# Shaping a nanobody against a baseplate assembly protein

The starting design is a 113-residue nanobody that sets its three binding loops (CDRs) and part of its framework against strands and loops of the target, a baseplate assembly protein from Caproicibacterium, possibly a single domain of it. All structures and binding outcomes here are computed, not measured.

Target: MLNQLLQAAPVQEPAQMGKITGAANVQTLTDYAGVQMCAPWGVRWRAPDGTRAVLLKTEDGVVCTGVPFDGTTLQPGELLLCAEGGAQIYLKANGEVVINGQTFPAVKQERANGNSN

Starting design: QVQLVESGGGLVQPGRSLRLSCAASGYTVSNKRGAWYRQAPGKQRELVASISDGGILNYADSVKGRFTISRDNGKNTVYLQMNSLKPEDTAVYYCNVDFTPYWGQGTQVTVSS

Structure prediction before any mutation:
């Protein structure tokens, strides 16, 4: 089974934990500059200094893959966007959206009976 | 399930001290961001102090040197020690842990002569 020996030699380095110290700087045992942040396309974030970060080494340099968190602060099926100043967009499992404490109801089909406008 | 309960506010004279407490239940505060915000009537809620998940402390300029945030993992509580209180510190104070969308009712701090 020569194929198994070839598959047992991955070239990727292990992920590292670091501490964000600037827009593109992360401190580990080795301080990194020029670190790129990974996020879904169209989403940009900049965490405050002291935030823990997960780093990977790639062929194009060191990237930050994200900030670890545990899931105990949300219920299953929820999404949350938040920022340092307290702004929040919270998508609840029941379909409600809460923006800075203001609740927007879940989508309904009630517009069918409001067509008569 | 996740709850935050603020306490320790009150009416005090300028120059006095208060210690605010934020008791969390339904999850732990250890290794999580803790923060205190305040909101005065007619004003926006503002960040007062934070302790990052990595333990770095940040303070609003208006409270630096007077306020200290801390975290007690054994009591599952985040604190705000407020010294040298001024009338402009009058506000309702809210805590937050790990950016949870579950806010408490806050605790009123009133500083007046």
């Amino acid at each position: 089974m020569l194929n198994q020996l070839l598959q047992a030699a991955p070239v990727q380095e292990p992920a590292q934990m670091g501490k964000i110290t600037g827009a593109a700087n992360v401190q580990t045992l080795t301080d990194y500059a020029g670190v790129q942040m990974c996020a879904p396309w169209g989403v940009r974030w900049r965490a405050p200094d002291g935030t823990r970060a997960v780093l990977l080494k790639t062929e194009d340099g060191v990237v930050c893959t994200g900030v670890p968190f545990d899931g105990t602060t949300l219920q299953p099926g929820e999404l949350l966007l938040c920022a340092e100043g307290g702004a929040q967009i919270y998508l609840k499992a029941n379909g409600e959206v809460v923006i800075n404490g203001q609740t927007f109801p879940a989508v309904k089909q009630e517009r069918a009976n409001g067509n008569s406008n | 399930q996740v709850q935050l309960v603020e306490s320790g506010g009150g009416l005090v004279q300028p120059g006095r001290s208060l210690r605010l407490s934020c008791a969390a239940s339904g999850y732990t505060v250890s290794n999580k961001r803790g923060a205190w915000y305040r909101q005065a009537p007619g004003k926006q809620r503002e960040l007062v102090a934070s302790i990052s998940d990595g333990g770095i402390l940040n303070y609003a300029d208006s409270v630096k040197g007077r306020f200290t945030i801390s975290r007690d993992n054994g009591k599952n509580t985040v604190y705000l020690q407020m010294n040298s209180l001024k009338p402009e510190d009058t506000a309702v104070y809210y805590c937050n842990v790990d950016f949870t969308p579950y806010w408490g009712q806050g605790t009123q701090v009133t500083v007046s002569s």

Numbering runs sequentially along each chain, without an antibody scheme. In CDR1, Tyr27 rests on target Thr73, while Lys32 and Arg33 form salt bridges with target Asp70 and Glu84. Framework residues Tyr37 and Leu47 also meet that glutamate. In CDR2, Ser52 and Asp53 hydrogen-bond to the backbone of target Gly50 and Arg52. CDR3, from Asp98 to Tyr102, lies along target Thr73, Leu74, Cys82, Gln88 and Tyr90.

Each step applies swaps to the incumbent, the best design so far, and is judged against it.

## Step 1. Binder positions 53, 100 and 101

Summed up briefly, the prediction for p.Asp53Tyr, p.Thr100Ser and p.Pro101Ile is much worse binding. In the incumbent, Asp53 holds target Arg52, the backbone of Thr100 bonds to target Gln88, and Pro101 sits against target Leu74 and Tyr90. The variant has no reliable placement, so its contacts cannot explain the loss.

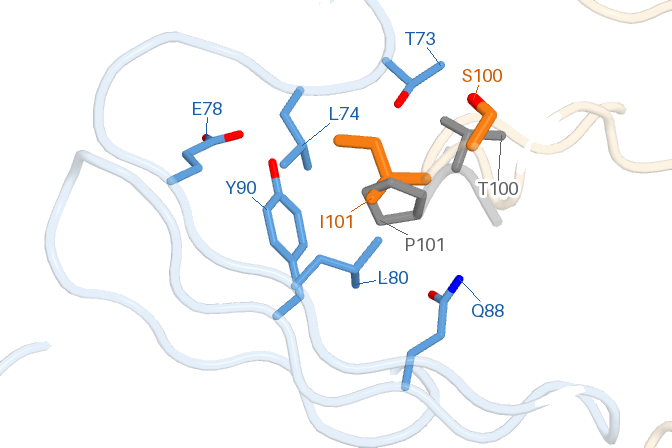
The p.Pro101Ile and p.Thr100Ser swaps near target Leu74, Gln88 and Tyr90, with old side chains gray, new ones orange and target residues blue. Here and below, any dashes link polar atoms that lie close in one sampled model; the description keeps to bonds found in a majority of the models.

## Step 2. Binder positions 33, 56 and 101

The short version for p.Arg33Tyr, p.Ile56Arg and p.Pro101Ile: far weaker predicted binding. Tyrosine cannot reproduce the salt bridge to target Glu84, and arginine brings charge to where Ile56 lay against target Gly50. Either could matter, but the new arrangement is too uncertain to read.

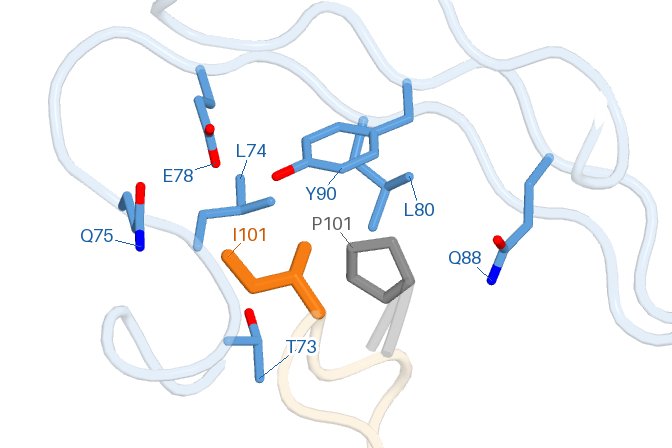
The p.Pro101Ile swap beside target Leu74, Leu80 and Tyr90.

## Step 3. Binder positions 33, 54 and 98

The variant with p.Arg33Ser, p.Gly54Arg and p.Asp98Glu is predicted to bind much worse. It removes the charge facing target Glu84, lengthens the acid beside target Thr73, and puts a bulky cation near target Lys19 and Arg52. Repulsion is plausible, though no dependable model of the complex emerges.

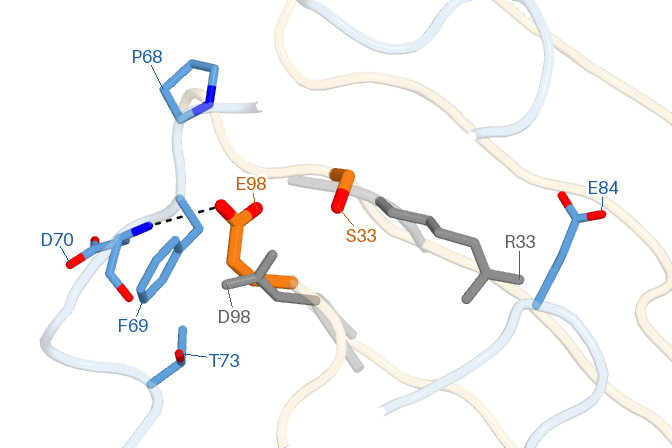
The p.Asp98Glu and p.Arg33Ser swaps with target Asp70, Thr73 and Glu84.

## Step 4. Binder positions 31 and 33

For this binder, p.Asn31Leu with p.Arg33Gln hinders predicted binding. Asn31 only grazed target Arg52, so losing the charge that pairs with target Glu84 is the likelier cause. Again the placement is unresolved, and the starting design remains the incumbent.

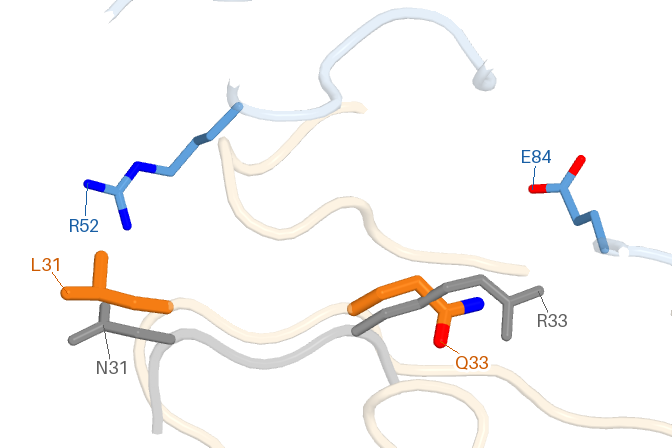
The p.Arg33Gln and p.Asn31Leu swaps with target Arg52 and Glu84.

## Step 5. Binder positions 54 and 102

In a word, the prediction for p.Gly54Ser and p.Tyr102Lys is neutral. Ser54 adds a hydrogen bond to the backbone of target Gly50, while Lys102 gives up the tyrosine's bond to target Tyr90. The effects may cancel, or both may be small. Neither swap is kept.

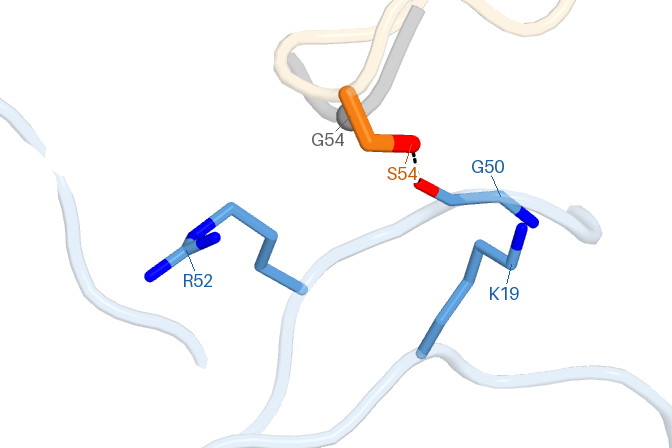
The p.Gly54Ser swap among target Lys19, Gly50 and Arg52.

## Step 6. Binder positions 27 and 99

The short version for p.Tyr27Lys and p.Phe99Tyr: better predicted binding. Lys27 still lies against target Thr73, but now hydrogen-bonds to it and forms a salt bridge with target Asp70. Tyr99 preserves the ring contact with target Cys82 and the backbone bond to target Gln88, and its hydroxyl reaches target Glu84. Each swap adds a partner for an acid without sacrificing packing, which may explain the gain. Both enter the incumbent.

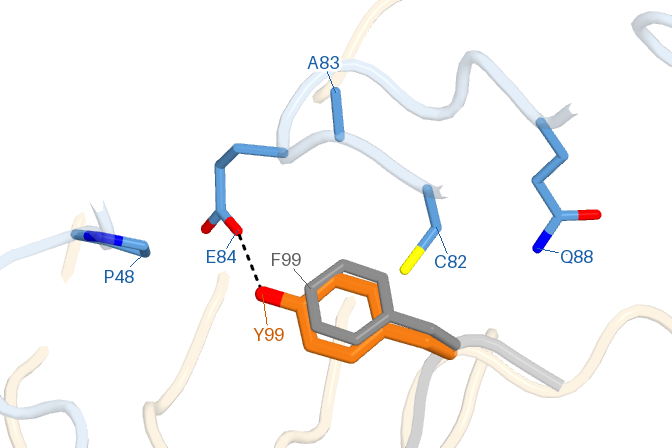
The p.Phe99Tyr swap with target Cys82, Glu84 and Gln88.

## Step 7. Binder positions 52 and 99

The variant with p.Ser52Lys and p.Tyr99Leu is expected to bind worse. Leu99 retains target Cys82 but loses the bonds to target Glu84 and Gln88. Lys52 no longer bonds to target Gly50, and neighboring Asp53 and Gly54 lose their bonds to target Arg52 and Lys19. The long lysine may be displacing CDR2.

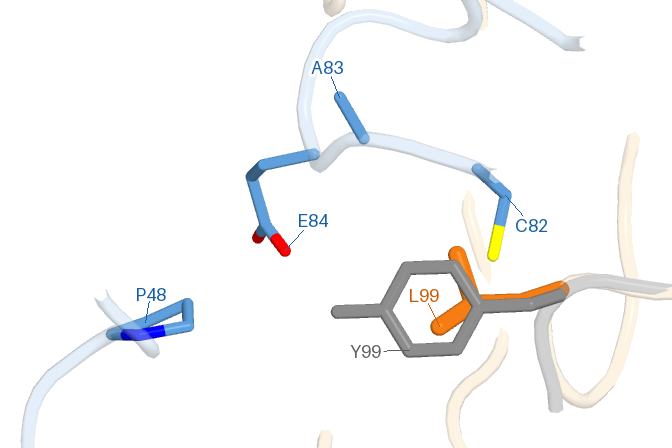
The p.Tyr99Leu swap with target Pro48, Cys82 and Glu84.

## Step 8. Binder positions 52, 53 and 58

Together, p.Ser52Thr, p.Asp53Asn and p.Asn58Arg help predicted binding. Thr52 and Asn53, both conservative replacements, maintain the contacts with target Gly50 and Arg52. Where Asn58 had no stable partner, Arg58 reaches target Pro48 and bonds to the backbone of target Asp49. Elsewhere, Ile56 gains target Lys19 and Asp98 bonds to the backbone of target Asp70. CDR2 appears better seated, though no single swap can claim the credit. All three are carried forward.

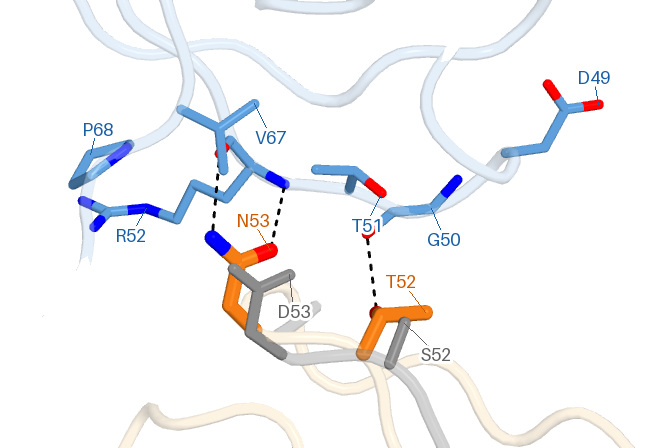
The p.Asp53Asn and p.Ser52Thr swaps along target Gly50, Thr51 and Arg52.

## Step 9. Binder positions 53 and 101

Summed up, the forecast for p.Asn53His and p.Pro101Ser is much worse. A ring replaces the amide bonded to target Arg52, and a small serine replaces the proline covering target Leu74, Leu80 and Tyr90. With no trustworthy placement, the cause stays open, and the incumbent stands.

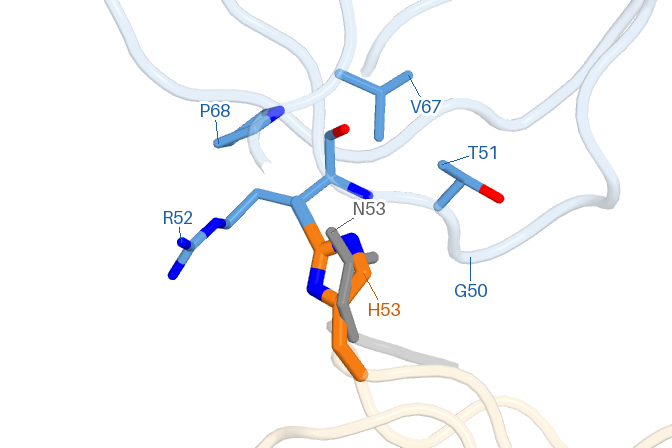
The p.Asn53His swap near target Gly50, Arg52 and Val67.

## Step 10. Binder positions 33, 58 and 101

The short version for p.Arg33His, p.Arg58Leu and p.Pro101Leu: much poorer computed binding. His33 hydrogen-bonds to target Glu84, but the salt bridge is gone. Leu58 merely brushes target Pro48 and Asp49, and Leu101 keeps target Leu80 and Tyr90 while losing Leu74. Binder Lys27 also drops its bonds to target Thr72 and Thr73. New contacts elsewhere apparently fail to compensate.

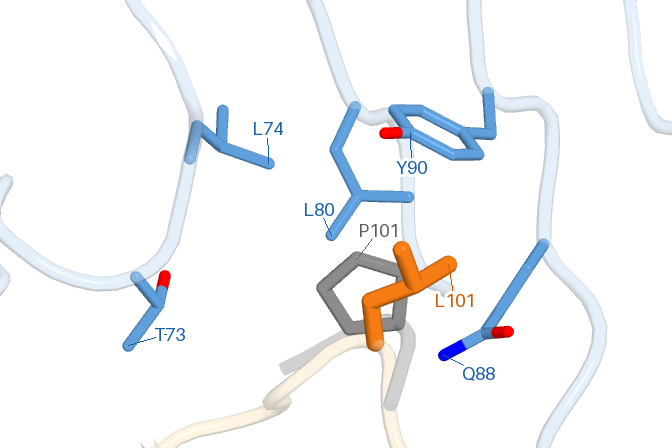
The p.Pro101Leu swap with target Leu74, Leu80 and Tyr90.

## Step 11. Binder positions 33, 53 and 54

The variant with p.Arg33Asn, p.Asn53Met and p.Gly54Asp is predicted to bind far worse. Asn33 loses target Glu84, and Met53 touches target Arg52 without bonding to its backbone. Asp54 trades the backbone bond to target Lys19 for a salt bridge with target Arg52, while Thr52 leaves target Gly50. Although Arg58 picks up target Glu84, the new charge pairs seem a poor substitute for a closely fitted loop.

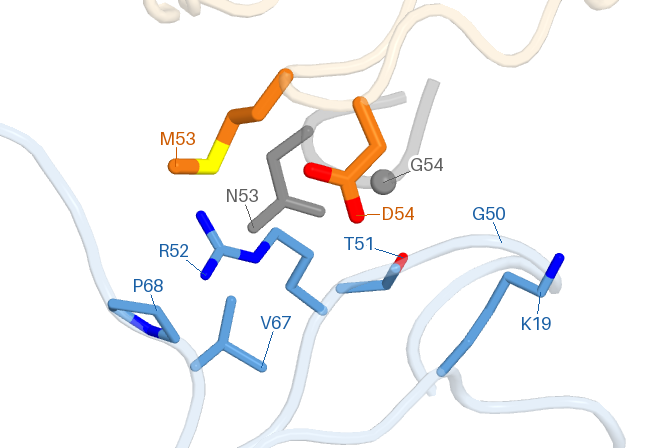
The p.Asn53Met and p.Gly54Asp swaps with target Lys19, Gly50 and Arg52.

## Step 12. Binder positions 27 and 58

For this binder, p.Lys27Tyr with p.Arg58Asn is predicted to be binding-neutral. These reversions remove the salt bridge to target Asp70 and the hold on target Pro48 and Asp49, while Thr100 and Tyr102 gain contact with target Thr73. The earlier gains may therefore owe more to positions 52, 53 and 99, or CDR3 may be compensating. The incumbent keeps Lys27 and Arg58.

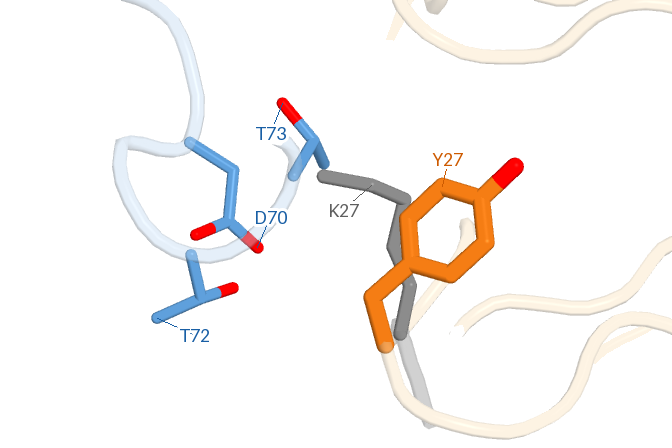
The p.Lys27Tyr swap beside target Asp70, Thr72 and Thr73.

## Step 13. Binder positions 26, 27 and 53

In brief, the prediction for p.Gly26His, p.Lys27Gln and p.Asn53Tyr is much worse. His26 finds no lasting partner, and Gln27 bonds to target Thr73 but loses Asp70. Tyr53 rests on target Arg52 without the backbone bond, and binder Gly54 and Arg58 lose their holds too. Since step 12 tolerates losing Lys27, disruption of CDR2 by the bulky ring is a reasonable suspect.

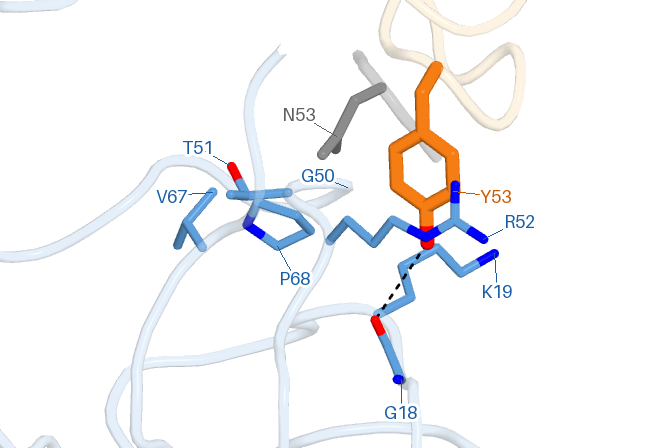
The p.Asn53Tyr swap among target Lys19, Gly50 and Arg52.

## Step 14. Binder positions 31, 55 and 101

The short version for p.Asn31Glu, p.Gly55Asp and p.Pro101Gln: stronger predicted binding. Positions 31 and 55 make no stable contact before or after. Gln101 gives up target Leu74 but still covers target Leu80 and Tyr90, adding hydrogen bonds to that tyrosine and to the backbone of target Thr73. Binder Val2, Thr100 and Tyr102 also close in on that threonine, although Lys27 loses its hydrogen bonds and Lys32 its salt bridge.

Glutamine's hydrocarbon stem and amide tip seem suited to this partly polar patch, but the new acids could contribute indirectly. All three swaps join the incumbent.

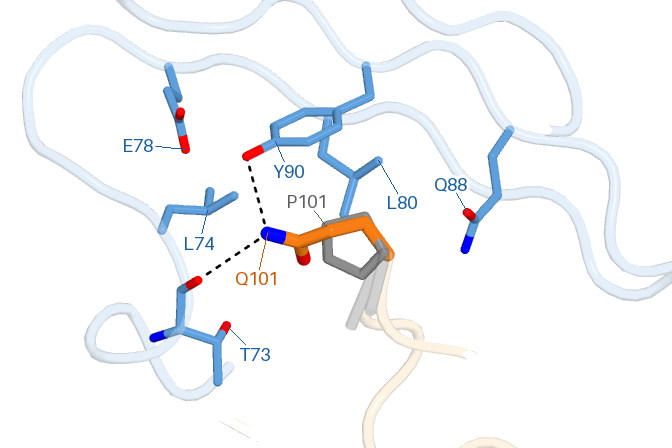
The p.Pro101Gln swap with target Thr73, Leu80 and Tyr90.

## Step 15. Binder positions 54 and 56

The variant with p.Gly54Asp and p.Ile56Met is expected to bind much worse. Asp54 forms a salt bridge with target Lys19 in place of glycine's backbone bond, and Met56 shifts from that lysine toward target Asp49. Thr52 loses its bond to target Gly50, and Arg58 its hold on target Pro48 and Asp49. As in step 11, a new salt bridge accompanies a loosened CDR2.

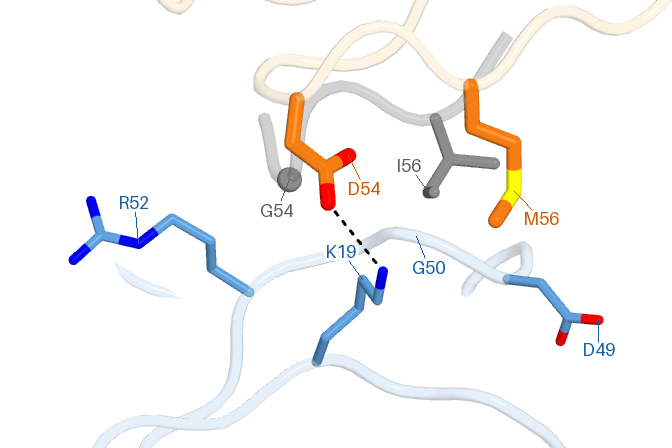
The p.Ile56Met and p.Gly54Asp swaps with target Lys19, Asp49 and Gly50.

## Step 16. Binder positions 53, 58 and 102

Together, p.Asn53Ser, p.Arg58Asn and p.Tyr102His greatly hinder predicted binding. Ser53 preserves the contacts with target Arg52, but Asn58 loses target Pro48 and Asp49. His102 scarcely reaches target Thr73, which binder Val2 also leaves. Weakening both ends of the interface may be responsible, though the contacts only partly explain so large a fall, especially as Glu31 gains a salt bridge with target Arg52.

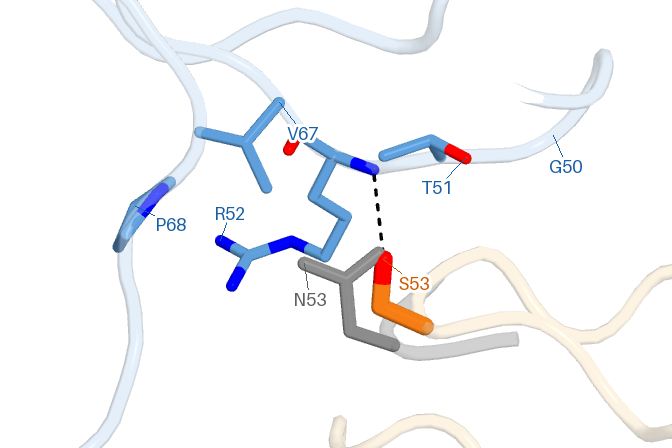
The p.Asn53Ser swap near target Gly50, Thr51 and Arg52.

## Step 17. Binder positions 58 and 99

In a word, the prediction for p.Arg58Thr and p.Tyr99Asn is worse. Thr58 loses target Pro48 and Asp49, and binder Lys27 parts from target Asp70. Asn99, like leucine earlier, touches target Cys82 but misses Glu84, suggesting that tyrosine's reach matters as well as its polarity.

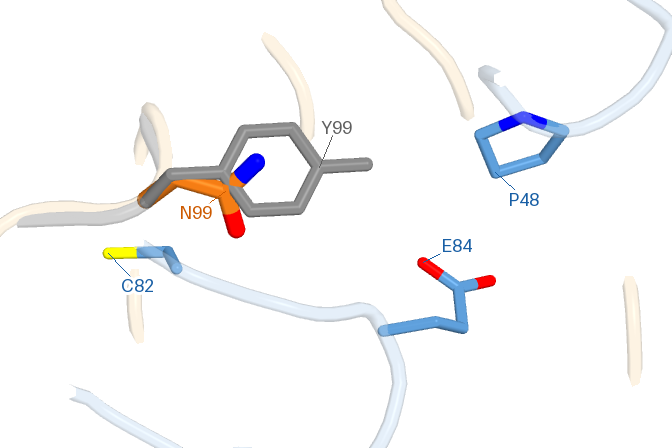
The p.Tyr99Asn swap with target Pro48, Cys82 and Glu84.

## Step 18. Binder positions 50, 56 and 101

The short version for p.Ser50Leu, p.Ile56Tyr and p.Gln101Tyr: far weaker modelled binding. Leu50 gains target Pro48, while Tyr56 moves from target Lys19 toward Asp49. Tyr101 spreads over target Leu80, Gln88, Tyr90 and Val98 but forfeits glutamine's hydrogen bonds. CDR1 regains some polar contacts, yet binder Val2 and Tyr37 lose packing. The added bulk seems to disturb the fit.

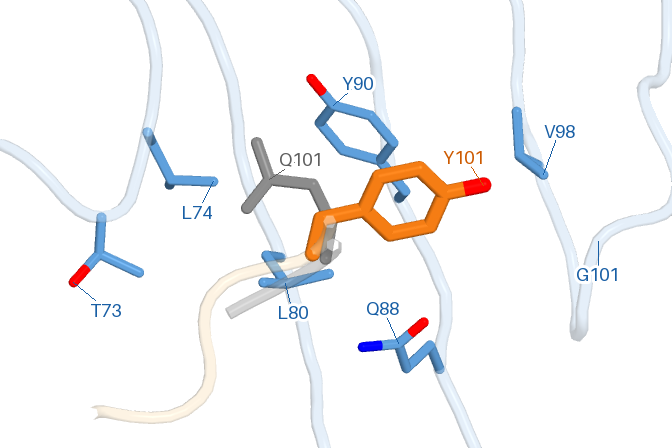
The p.Gln101Tyr swap with target Leu80, Gln88, Tyr90 and Val98.

## The resulting design

The best design is the incumbent from step 14. It carries p.Tyr27Lys, p.Asn31Glu, p.Ser52Thr, p.Asp53Asn, p.Gly55Asp, p.Asn58Arg, p.Phe99Tyr and p.Pro101Gln. It is predicted to bind far better than the start, with moderate confidence in the modelled interface.

Final design: QVQLVESGGGLVQPGRSLRLSCAASGKTVSEKRGAWYRQAPGKQRELVASITNGDILRYADSVKGRFTISRDNGKNTVYLQMNSLKPEDTAVYYCNVDYTQYWGQGTQVTVSS

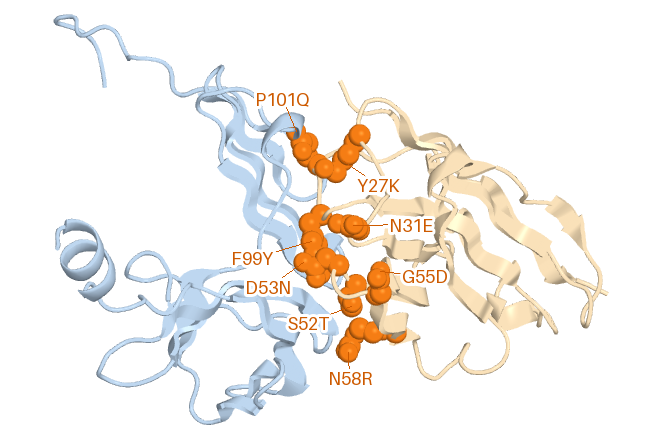
The whole final complex, with the target pale blue, the binder pale orange and side chains that differ from the start as orange spheres.

## What the target wants from a binder

Because swaps come in groups, each preference is an inference. Around target Glu84, the predictions favor a positive Arg33 and a long hydrogen-bond donor in Tyr99, supported by framework Tyr37 and Leu47. Every variant replacing Arg33 fares worse.

Along target Lys19, Gly50 and Arg52, they favor a compact CDR2 that bonds to backbone: Thr52, Asn53, a small residue at 54 and Ile56 for packing. Near target Thr73, Leu80 and Tyr90, they favor Gln101, which both packs and hydrogen-bonds, flanked by Thr100 and Tyr102, with Trp103 against target Gln88. Lys27 and Arg58 supply peripheral contacts but appear replaceable.

The predictions discourage large side chains at binder positions 52 and 53, charge at 54, replacing Ile56, shortening Tyr99, and purely hydrophobic branches or aromatic bulk at 101. They also count against gaining a salt bridge at the expense of CDR2's backbone hydrogen bonds.